Engineer: The target is a cysteine dioxygenase from Flavobacteriaceae: MNSTKIPQDPVQTLSELISVLDEEERANYTTILKSLNLPITEFEKYATWSNTCYTRNCIVENENFELILICWENEQSTPVHDHGGEECWVRFLKGEFKENIYKENDEGQLDIVKTTRTQSGDISYMVDFMGYHNLENLSNKRSMSLHLYAKPIKDCNVYDVKRNKFVRKELSYDTLEGIQQTKTKKTKKSICLN

The starting binder is this nanobody: EVQLVESGGGLVQTGDSLRLSCAASGSTSPIYSAAWFRQAPGKQRELVARVFSSGSTRYADFAKVRFTISRDTAKQTVYLQMSSLRPEDTAVYYCAVDIDDEAYWGQGTQVTVSS

Computed backbone of the complex, before any changes:
């Protein structure tokens, strides 16, 4: 019936964020993420760090969305990739990042069409038809970003430079609800190319 | 101000065809990419097809054989040709476009396929 809601007070805790995301439609996710004013300590309790690859720390996953904290050591980056057909929001929590947006040119080759340097508090939005991107930690120190997918993704397409084509890669979490995930047949590493 | 106007939906019978249209106005910049999504009652919205300015396309598995996405750059219009429609194709279909690295979404057009 009524599809429009008046914006609520700014979200103050991570638990409140999760509750709001559970209750709201994806059309409101941008506004919700823009309103975040959480102390970094709300996220630090989920943070893990690795010198070999950024980490994917799942705060919550359900059939409607997944909320992932990504923790980046100095100079860590993603490959060029898509988002499995889903809407993705990135709220940059700490540090400075470079985001490159890639699109196919008329010859089928990938061109960078936009490069953005971000600060803490900035939001990036992508959905599959907008092309591809990569993220790089530009800080000479640890950085953190919050990733919201409007539906959990299990895999995505990653650009293989040697083969000059996209290949499908399975995604996995390093931690789930604060619990370290061990390697099993059902657990796979996050996307990372050293 | 970019505006998307979707049209071509309606009530049809199993086996029929429909062509959905999505016209973009309010921008002199070209459409870099476009997509159709759909949301059936009680289901999550899902990608149907997308096309880049290069002509490169991608289709959901259910759409690969029966649906074709295309575009008319001169008219700033995106199409979805749907053939061999089935009751499970009943959904609200949404057009989405990327203009100047901004996503714009249509309000949706209903497609209902009766048996």
């Amino acid at each position: 019936m009524n599809s429009t809601k008046i914006p609520q007070d700014p979200v103050q805790t991570l638990s409140e964020l999760i509750s709001v995301l559970d209750e709201e439609e994806r059309a409101n996710y941008t506004t919700i993420l823009k309103s975040l004013n959480l102390p970094i300590t709300e996220f630090e309790k989920y943070a893990t760090w690795s010198n070999t690859c950024y980490t994917r720390n799942c705060i919550v996953e359900n059939e409607n969305f997944e909320l992932i904290l990504i923790c980046w050591e100095n100079e860590q980056s993603t490959p060029v990739h898509d988002h499995g057909g889903e809407e993705c929001w990135v709220r940059f929590l700490k540090g400075e990042f470079k985001e490159n947006i890639y699109k196919e040119n008329d010859e089928g080759q990938l061109d960078i069409v936009k490069t953005t340097r971000t600060q803490s508090g900035d939001i990036s939005y992508m959905v599959d038809f907008m092309g591809y991107h990569n993220l790089e930690n530009l800080s000479n120190k640890r950085s953190m970003s919050l990733h919201l997918y409007a539906k959990p993704i299990k895999d995505c397409n990653v650009y293989d430079v040697k083969r000059n084509k996209f290949v499908r890669k399975e995604l996995s979490y390093d931690t789930l609800e604060g619990i370290q995930q061990t390697k099993t047949k059902k657990t796979k590493k996050s996307i990372c190319l050293n | 101000e970019v505006q998307l106007v979707e049209s071509g939906g309606g009530l049809v019978q199993t086996g029929d065809s429909l062509r959905l249209s999505c016209a973009a106005s309010g921008s002199t910049s070209p459409i870099y990419s476009a997509a159709w999504f759909r949301q059936a009652p009680g289901k999550q919205r899902e990608l149907v097809a997308r096309v880049f300015s290069s002509g490169s396309t991608r289709y959901a598995d259910f759409a690969k054989v029966r649906f074709t996405i295309s575009r008319d750059t001169a008219k700033q219009t995106v199409y979805l040709q749907m053939s061999s429609l089935r009751p499970e194709d009943t959904a609200v279909y949404y057009c989405a476009v990327d203009i100047d690295d901004e996503a714009y979404w249509g309000q949706g057009t209903q497609v209902t396929v009766s048996s």

Numbering is sequential along each chain, rather than by an antibody scheme. How does the nanobody sit?

Analyst: Every structure and binding outcome here comes from computation, not measurement. The target's Phe129 lies against binder Ser33, Ala35, Phe37, Arg50, Phe52, Ala96, Asp98, Ala103 and Trp105. Around it, binder Asp98 and Asp101 pair with target Lys103, binder Arg58 with target Asp82 and Asp128, and binder Arg45 with target Glu87.

Engineer: Is predicted binding gained or reduced with Asp101→Asn in the binder's CDR3?

Analyst: Neither; it's about unchanged. The salt bridge to target Lys103 becomes a hydrogen bond, so a neutral polar partner seems sufficient here. The starting design remains the current lead.

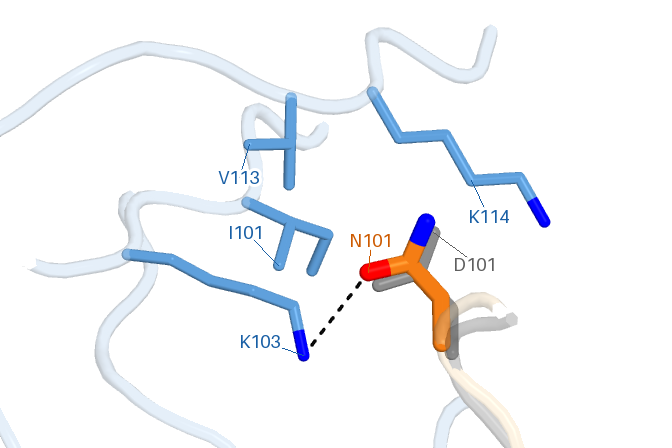
Asp101→Asn near target Lys103, Val113 and Lys114, with the old side chain gray, the new one orange and target residues blue. In every panel, a dashed line is a polar contact in that particular model; the text goes by what most predictions agree on, which may be fewer bonds.

Engineer: Summarise the predicted consequence of Asp98→Phe, also in CDR3.

Analyst: Greatly reduced binding, so we keep the lead. Asp98 pairs with target Lys103 while resting against Phe129 and Met130. The variant has no reliable placement to inspect, but a ring cannot form that salt bridge and may be too bulky.

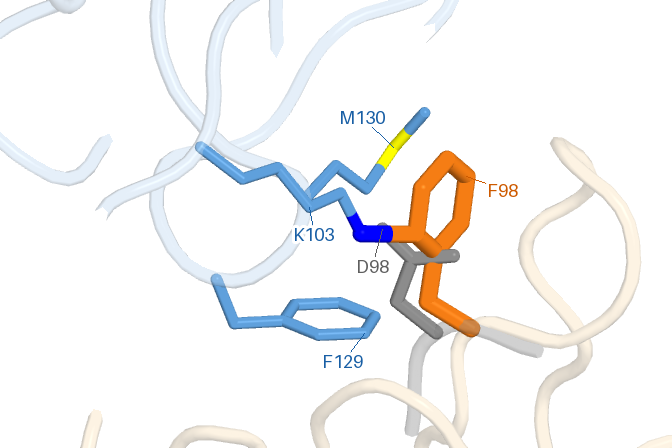
Asp98→Phe with target Lys103, Phe129 and Met130.

Engineer: Give a verdict on CDR3's Ala103→Gly: tighter, looser or the same?

Analyst: Much looser in the prediction, and it's dropped. The alanine's methyl touches target Phe129 and Met130. Glycine removes it and makes the backbone more flexible; either could explain why the complex no longer models confidently.

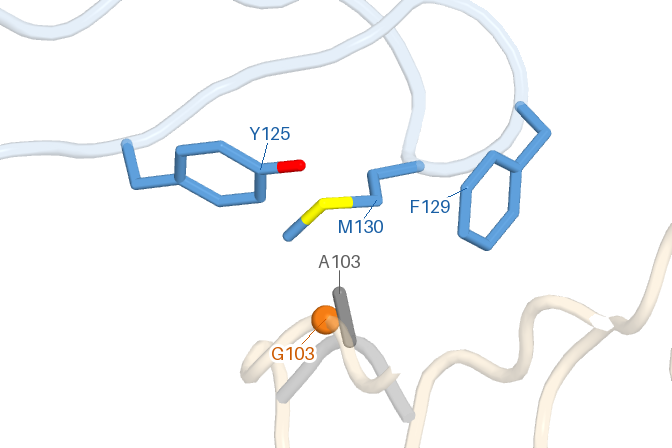
Ala103→Gly with target Tyr125, Phe129 and Met130.

Engineer: Do Ser33→Lys in CDR1 plus Phe52→Leu and Ser53→Thr in CDR2 compromise predicted binding?

Analyst: Yes, severely, so the lead stands. In the lead, Ser33 hydrogen-bonds to the backbone of target Phe129, Phe52 contacts target Glu104, Phe129 and Tyr132, and Ser53 is marginal. Lysine might crowd Phe129, but with three substitutions and no trustworthy pose, none can be singled out.

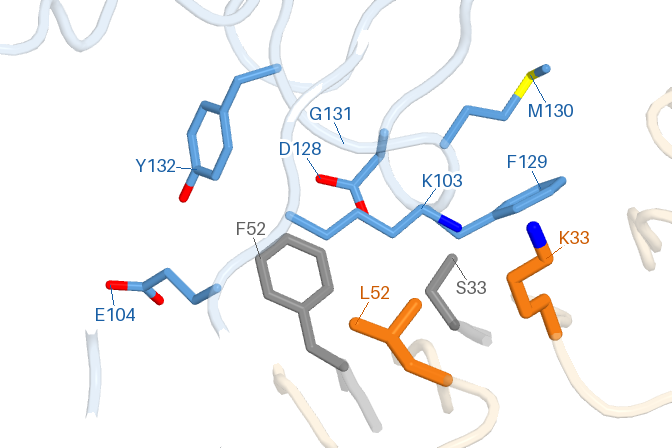
Phe52→Leu and Ser33→Lys with target Lys103, Glu104 and Asp128 through Tyr132.

Engineer: Is binding expected to be gained or reduced with Ser54→Asp in CDR2, plus Val97→Phe and Asp101→Thr in CDR3?

Analyst: Reduced, and none carries forward. Position 54 trades a hydrogen bond to target Glu104 for a salt bridge with Lys103. Position 101 leaves that lysine for target Lys114, while position 97 only grazes target Phe129 either way. The nanobody shifts, losing framework contacts with target Arg26, Asn64 and Val127, which may outweigh the gains.

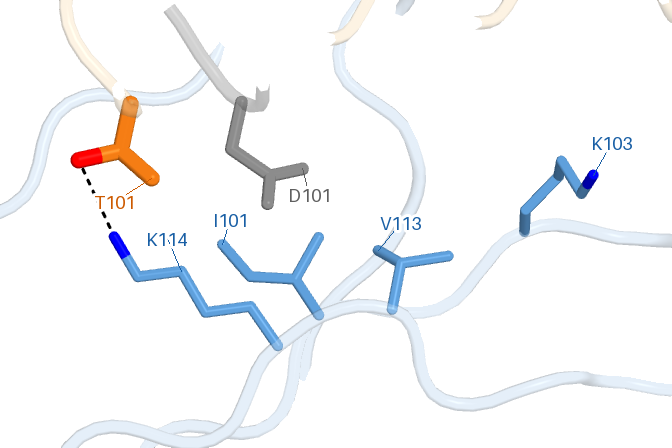
Asp101→Thr with target Ile101, Lys103, Val113 and Lys114.

Engineer: Summarise what Ser54→Arg does on its own.

Analyst: Predicted binding is essentially unaltered, so the lead stays. Arginine replaces the hydrogen bond to target Glu104 with a salt bridge and reaches the backbone of target Asn105 and Asp106. Those additions may only offset the cost of immobilising and dehydrating a long side chain.

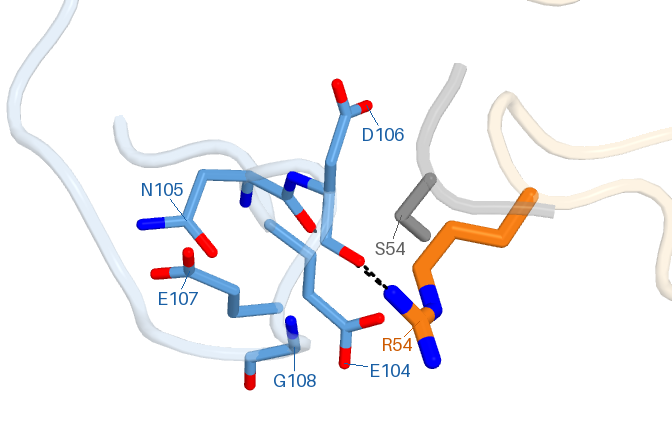
Ser54→Arg beside target Glu104 through Gly108.

Engineer: Tighter, looser or the same with Tyr32→Arg in CDR1?

Analyst: Predicted to be far looser, and it's set aside. The tyrosine lies against target Lys103, while the arginine variant finds no dependable binding position. Arginine may fit poorly there, but the contacts don't establish why.

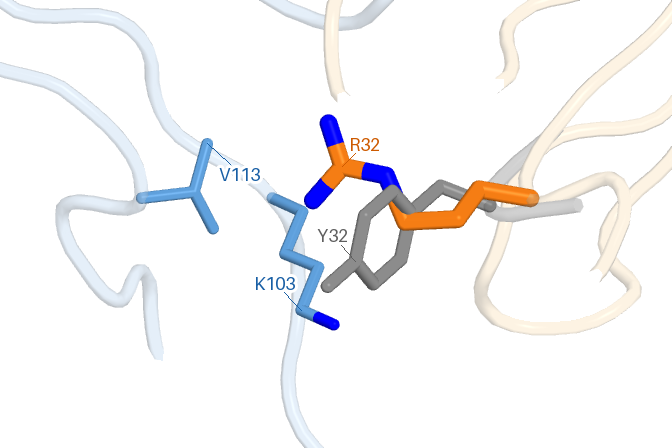
Tyr32→Arg with target Lys103 and Val113.

Engineer: Does Arg58→Ile in CDR2 compromise modelled binding relative to the current lead?

Analyst: Yes, it does, so arginine stays. Its salt bridges to target Asp82 and Asp128 disappear, and isoleucine makes no lasting contact. Binder Arg50 picks up Asp128, but CDR2 loses its hydrogen bonds to target Glu104. I infer that the acidic pair needs a well-placed partner.

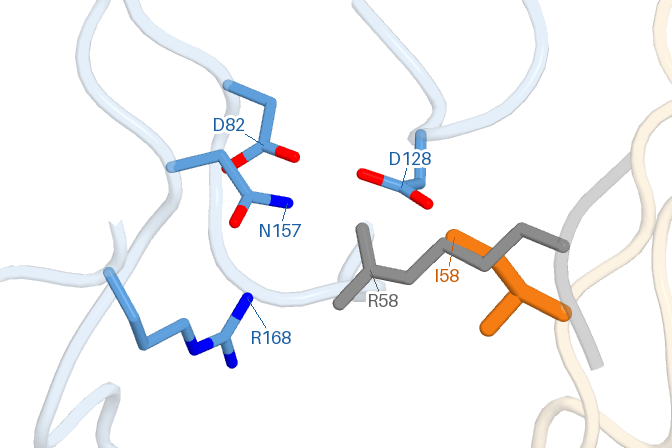
Arg58→Ile with target Asp82, Asp128, Asn157 and Arg168.

Engineer: Is predicted binding gained or reduced with Ser54→Tyr, Arg58→Asn and Ala103→Thr together?

Analyst: Sharply reduced, leaving the lead unchanged. These substitutions disturb the binder's hold on three target sites: Glu104, the acidic pair, and the Phe129 and Met130 patch. No convincing complex emerges, and their effects can't be separated.

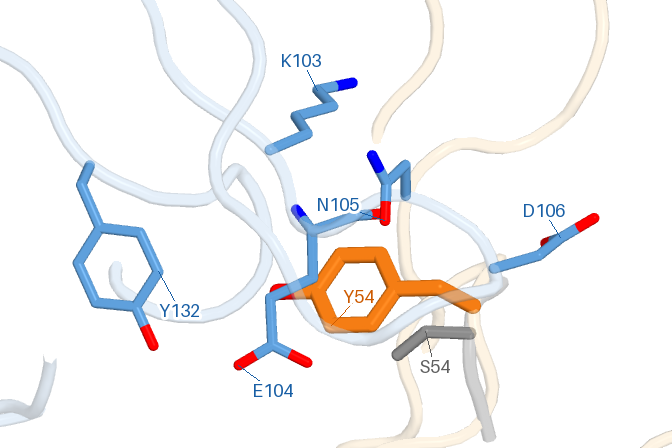
Ser54→Tyr laid onto the earlier design's pose, with target Lys103 through Asp106 and Tyr132.

Engineer: Summarise the consequence of combining Phe52→Arg, Arg58→Ala and Asp101→Asn.

Analyst: Enhanced predicted binding, and this becomes the current lead. Like phenylalanine, Arg52 rests on target Tyr132, but it adds hydrogen bonds to that residue and the backbone of target Asp128. Ala58 gives up both salt bridges, while Asn101 hydrogen-bonds to target Lys103 and touches Val113. Binder Gln44 also moves from target Asn64 to Glu24 through Arg26. Arg52 plausibly compensates for losing Arg58, though no variant isolates it.

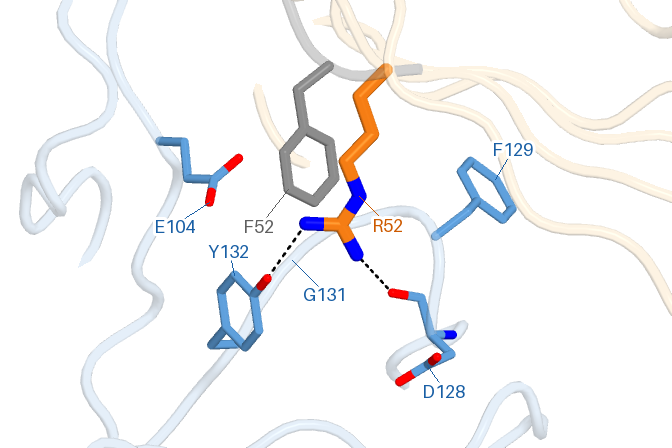
Phe52→Arg with target Glu104, Asp128, Phe129, Gly131 and Tyr132.

Engineer: What's the verdict on Glu102→Lys in CDR3?

Analyst: About the same by prediction, so Glu102 stays. Its salt bridge to target Lys114 goes, and lysine only brushes target Met130. Binder Asn101 now contacts Lys114. Apparently that charge pair is dispensable.

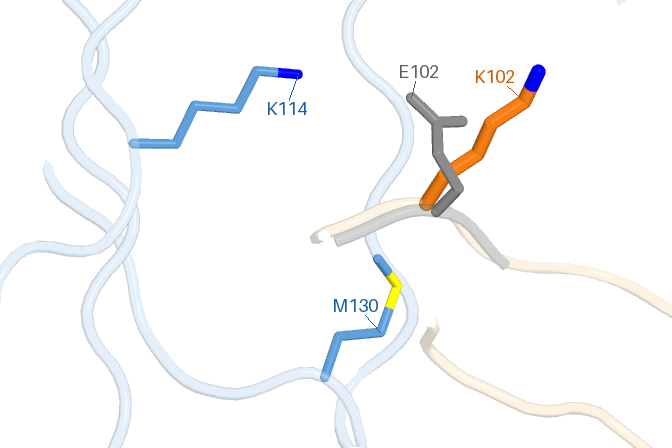
Glu102→Lys with target Lys114 and Met130.

Engineer: Does Tyr32→Lys compromise predicted binding?

Analyst: No, it roughly matches the lead, which we retain. Tyrosine's packing against target Lys103 and its hydrogen bond to the Glu104 backbone go, while binder Arg52 gains salt bridges to target Asp82 and Asp128. Positive charge alone therefore seems an inadequate explanation for the Tyr32→Arg result, although that variant has a different parent.

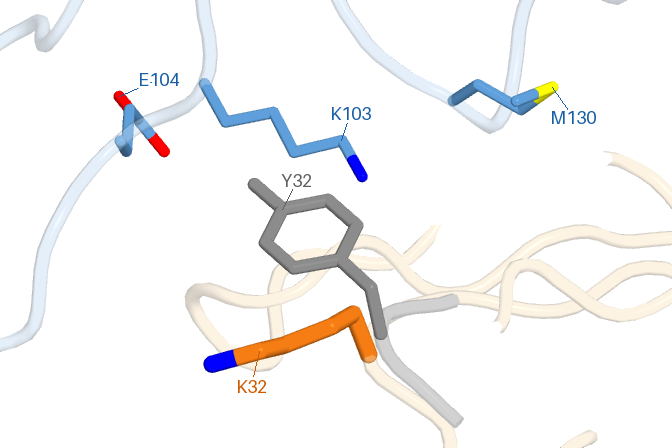
Tyr32→Lys with target Lys103, Glu104 and Met130.

Engineer: Is modelled binding gained or reduced with Asn101→Phe?

Analyst: Heavily reduced, so asparagine remains. The ring lies against target Lys103, Val113 and Lys114 but cannot keep the hydrogen bond to Lys103. Binder Glu102 also loses its salt bridge, and binder Arg45 its packing on target Arg26 and Ala27. A small polar group seems better suited between these lysines.

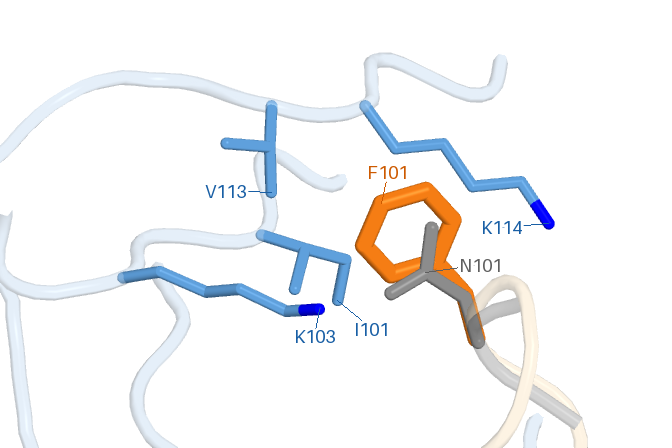
Asn101→Phe with target Ile101, Lys103, Val113 and Lys114.

Engineer: Summarise the effect of Ser33→Gly.

Analyst: Binding is predicted to be enhanced, making this the current lead. Serine's hydrogen bond and packing with target Phe129 are lost, and glycine hardly reaches it. However, binder Arg52 gains salt bridges to target Asp82 and Asp128, and binder Arg50 gains one to Asp128. Extra room may let the interface settle, since similar Arg52 bridges bring no benefit with Tyr32→Lys.

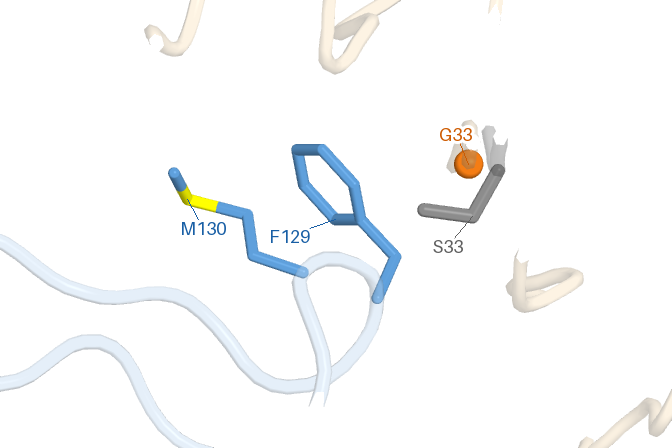
Ser33→Gly with target Phe129 and Met130.

Engineer: Tighter, looser or the same with Gly33→Arg?

Analyst: Much looser, as computed, so we keep glycine. Arginine adds contacts with target Phe129 and Met130 but brings its charge close to target Lys103. Binder Asp98 and Asn101 both lose their bonds to that lysine, suggesting that a long cation here disrupts more than it supplies.

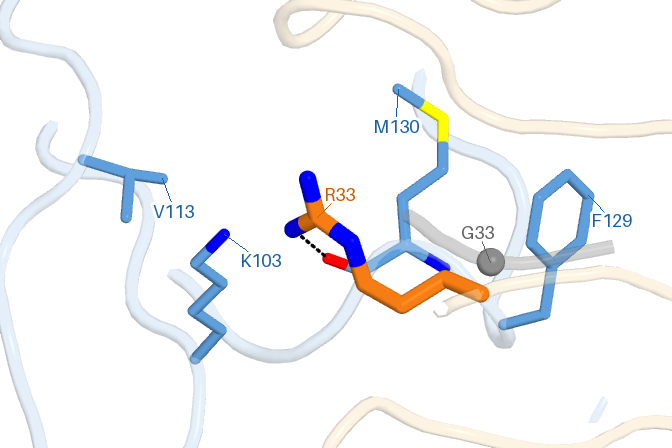
Gly33→Arg with target Lys103, Val113, Phe129 and Met130.

Engineer: Does Arg50→Ala in CDR2 compromise predicted binding?

Analyst: No, it's an improvement and becomes the current lead. Arginine's salt bridge to target Asp128 and its packing on Phe129 go, with alanine only skimming the ring. Binder Arg52 leaves Phe129 and packs against Asp128. Removing a neighbouring positive side chain may let it serve the acidic pair better.

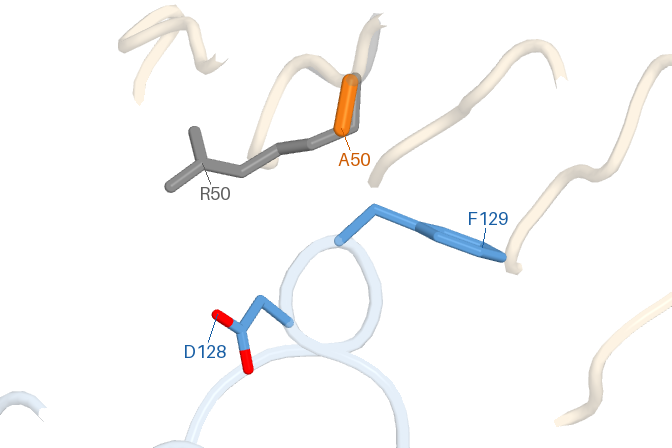
Arg50→Ala with target Asp128 and Phe129.

Engineer: Which design is best overall?

Analyst: The one carrying Ser33→Gly, Arg50→Ala, Phe52→Arg, Arg58→Ala and Asp101→Asn. It is predicted to bind far better than the start, with a confidently modelled interface: EVQLVESGGGLVQTGDSLRLSCAASGSTSPIYGAAWFRQAPGKQRELVAAVRSSGSTAYADFAKVRFTISRDTAKQTVYLQMSSLRPEDTAVYYCAVDIDNEAYWGQGTQVTVSS

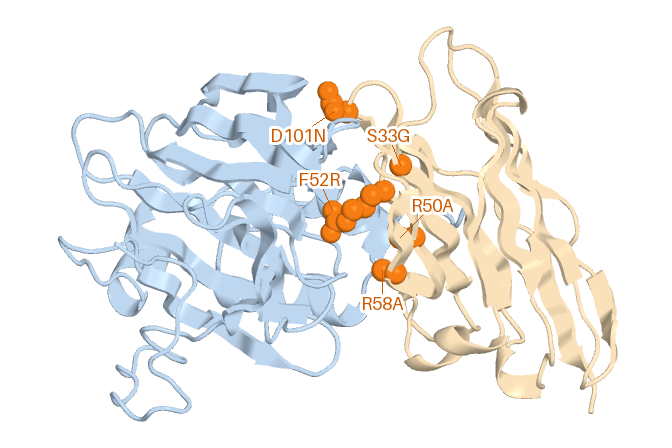
The whole final complex, with the target pale blue, the binder pale orange and side chains that differ from the start as orange spheres.

Engineer: What does this target want from a binder?

Analyst: The predictions favor small side chains around its Phe129 and Met130. Binder Ala35, Ala96 and Ala103 supply the packing, with Gly33 and Ala50 leaving room. Smaller is not always better, since position 103 prefers alanine to glycine.

For the target's Asp82, Asp128 and Tyr132, they favor one well-placed arginine at binder position 52. For its Lys103, they favor an acid at binder position 98 and a small polar residue at 101. Framework Gln44 and Arg45 extend the interface to the target's Glu24 through Arg26 and Glu87, while binder positions 54 and 102 look more tolerant.

They argue against phenylalanine at binder positions 98 or 101, arginine at 32 or 33, and removing Arg58 without another partner for the acidic pair. Added contacts alone don't predict tighter binding, especially when they displace the partners of target Lys103.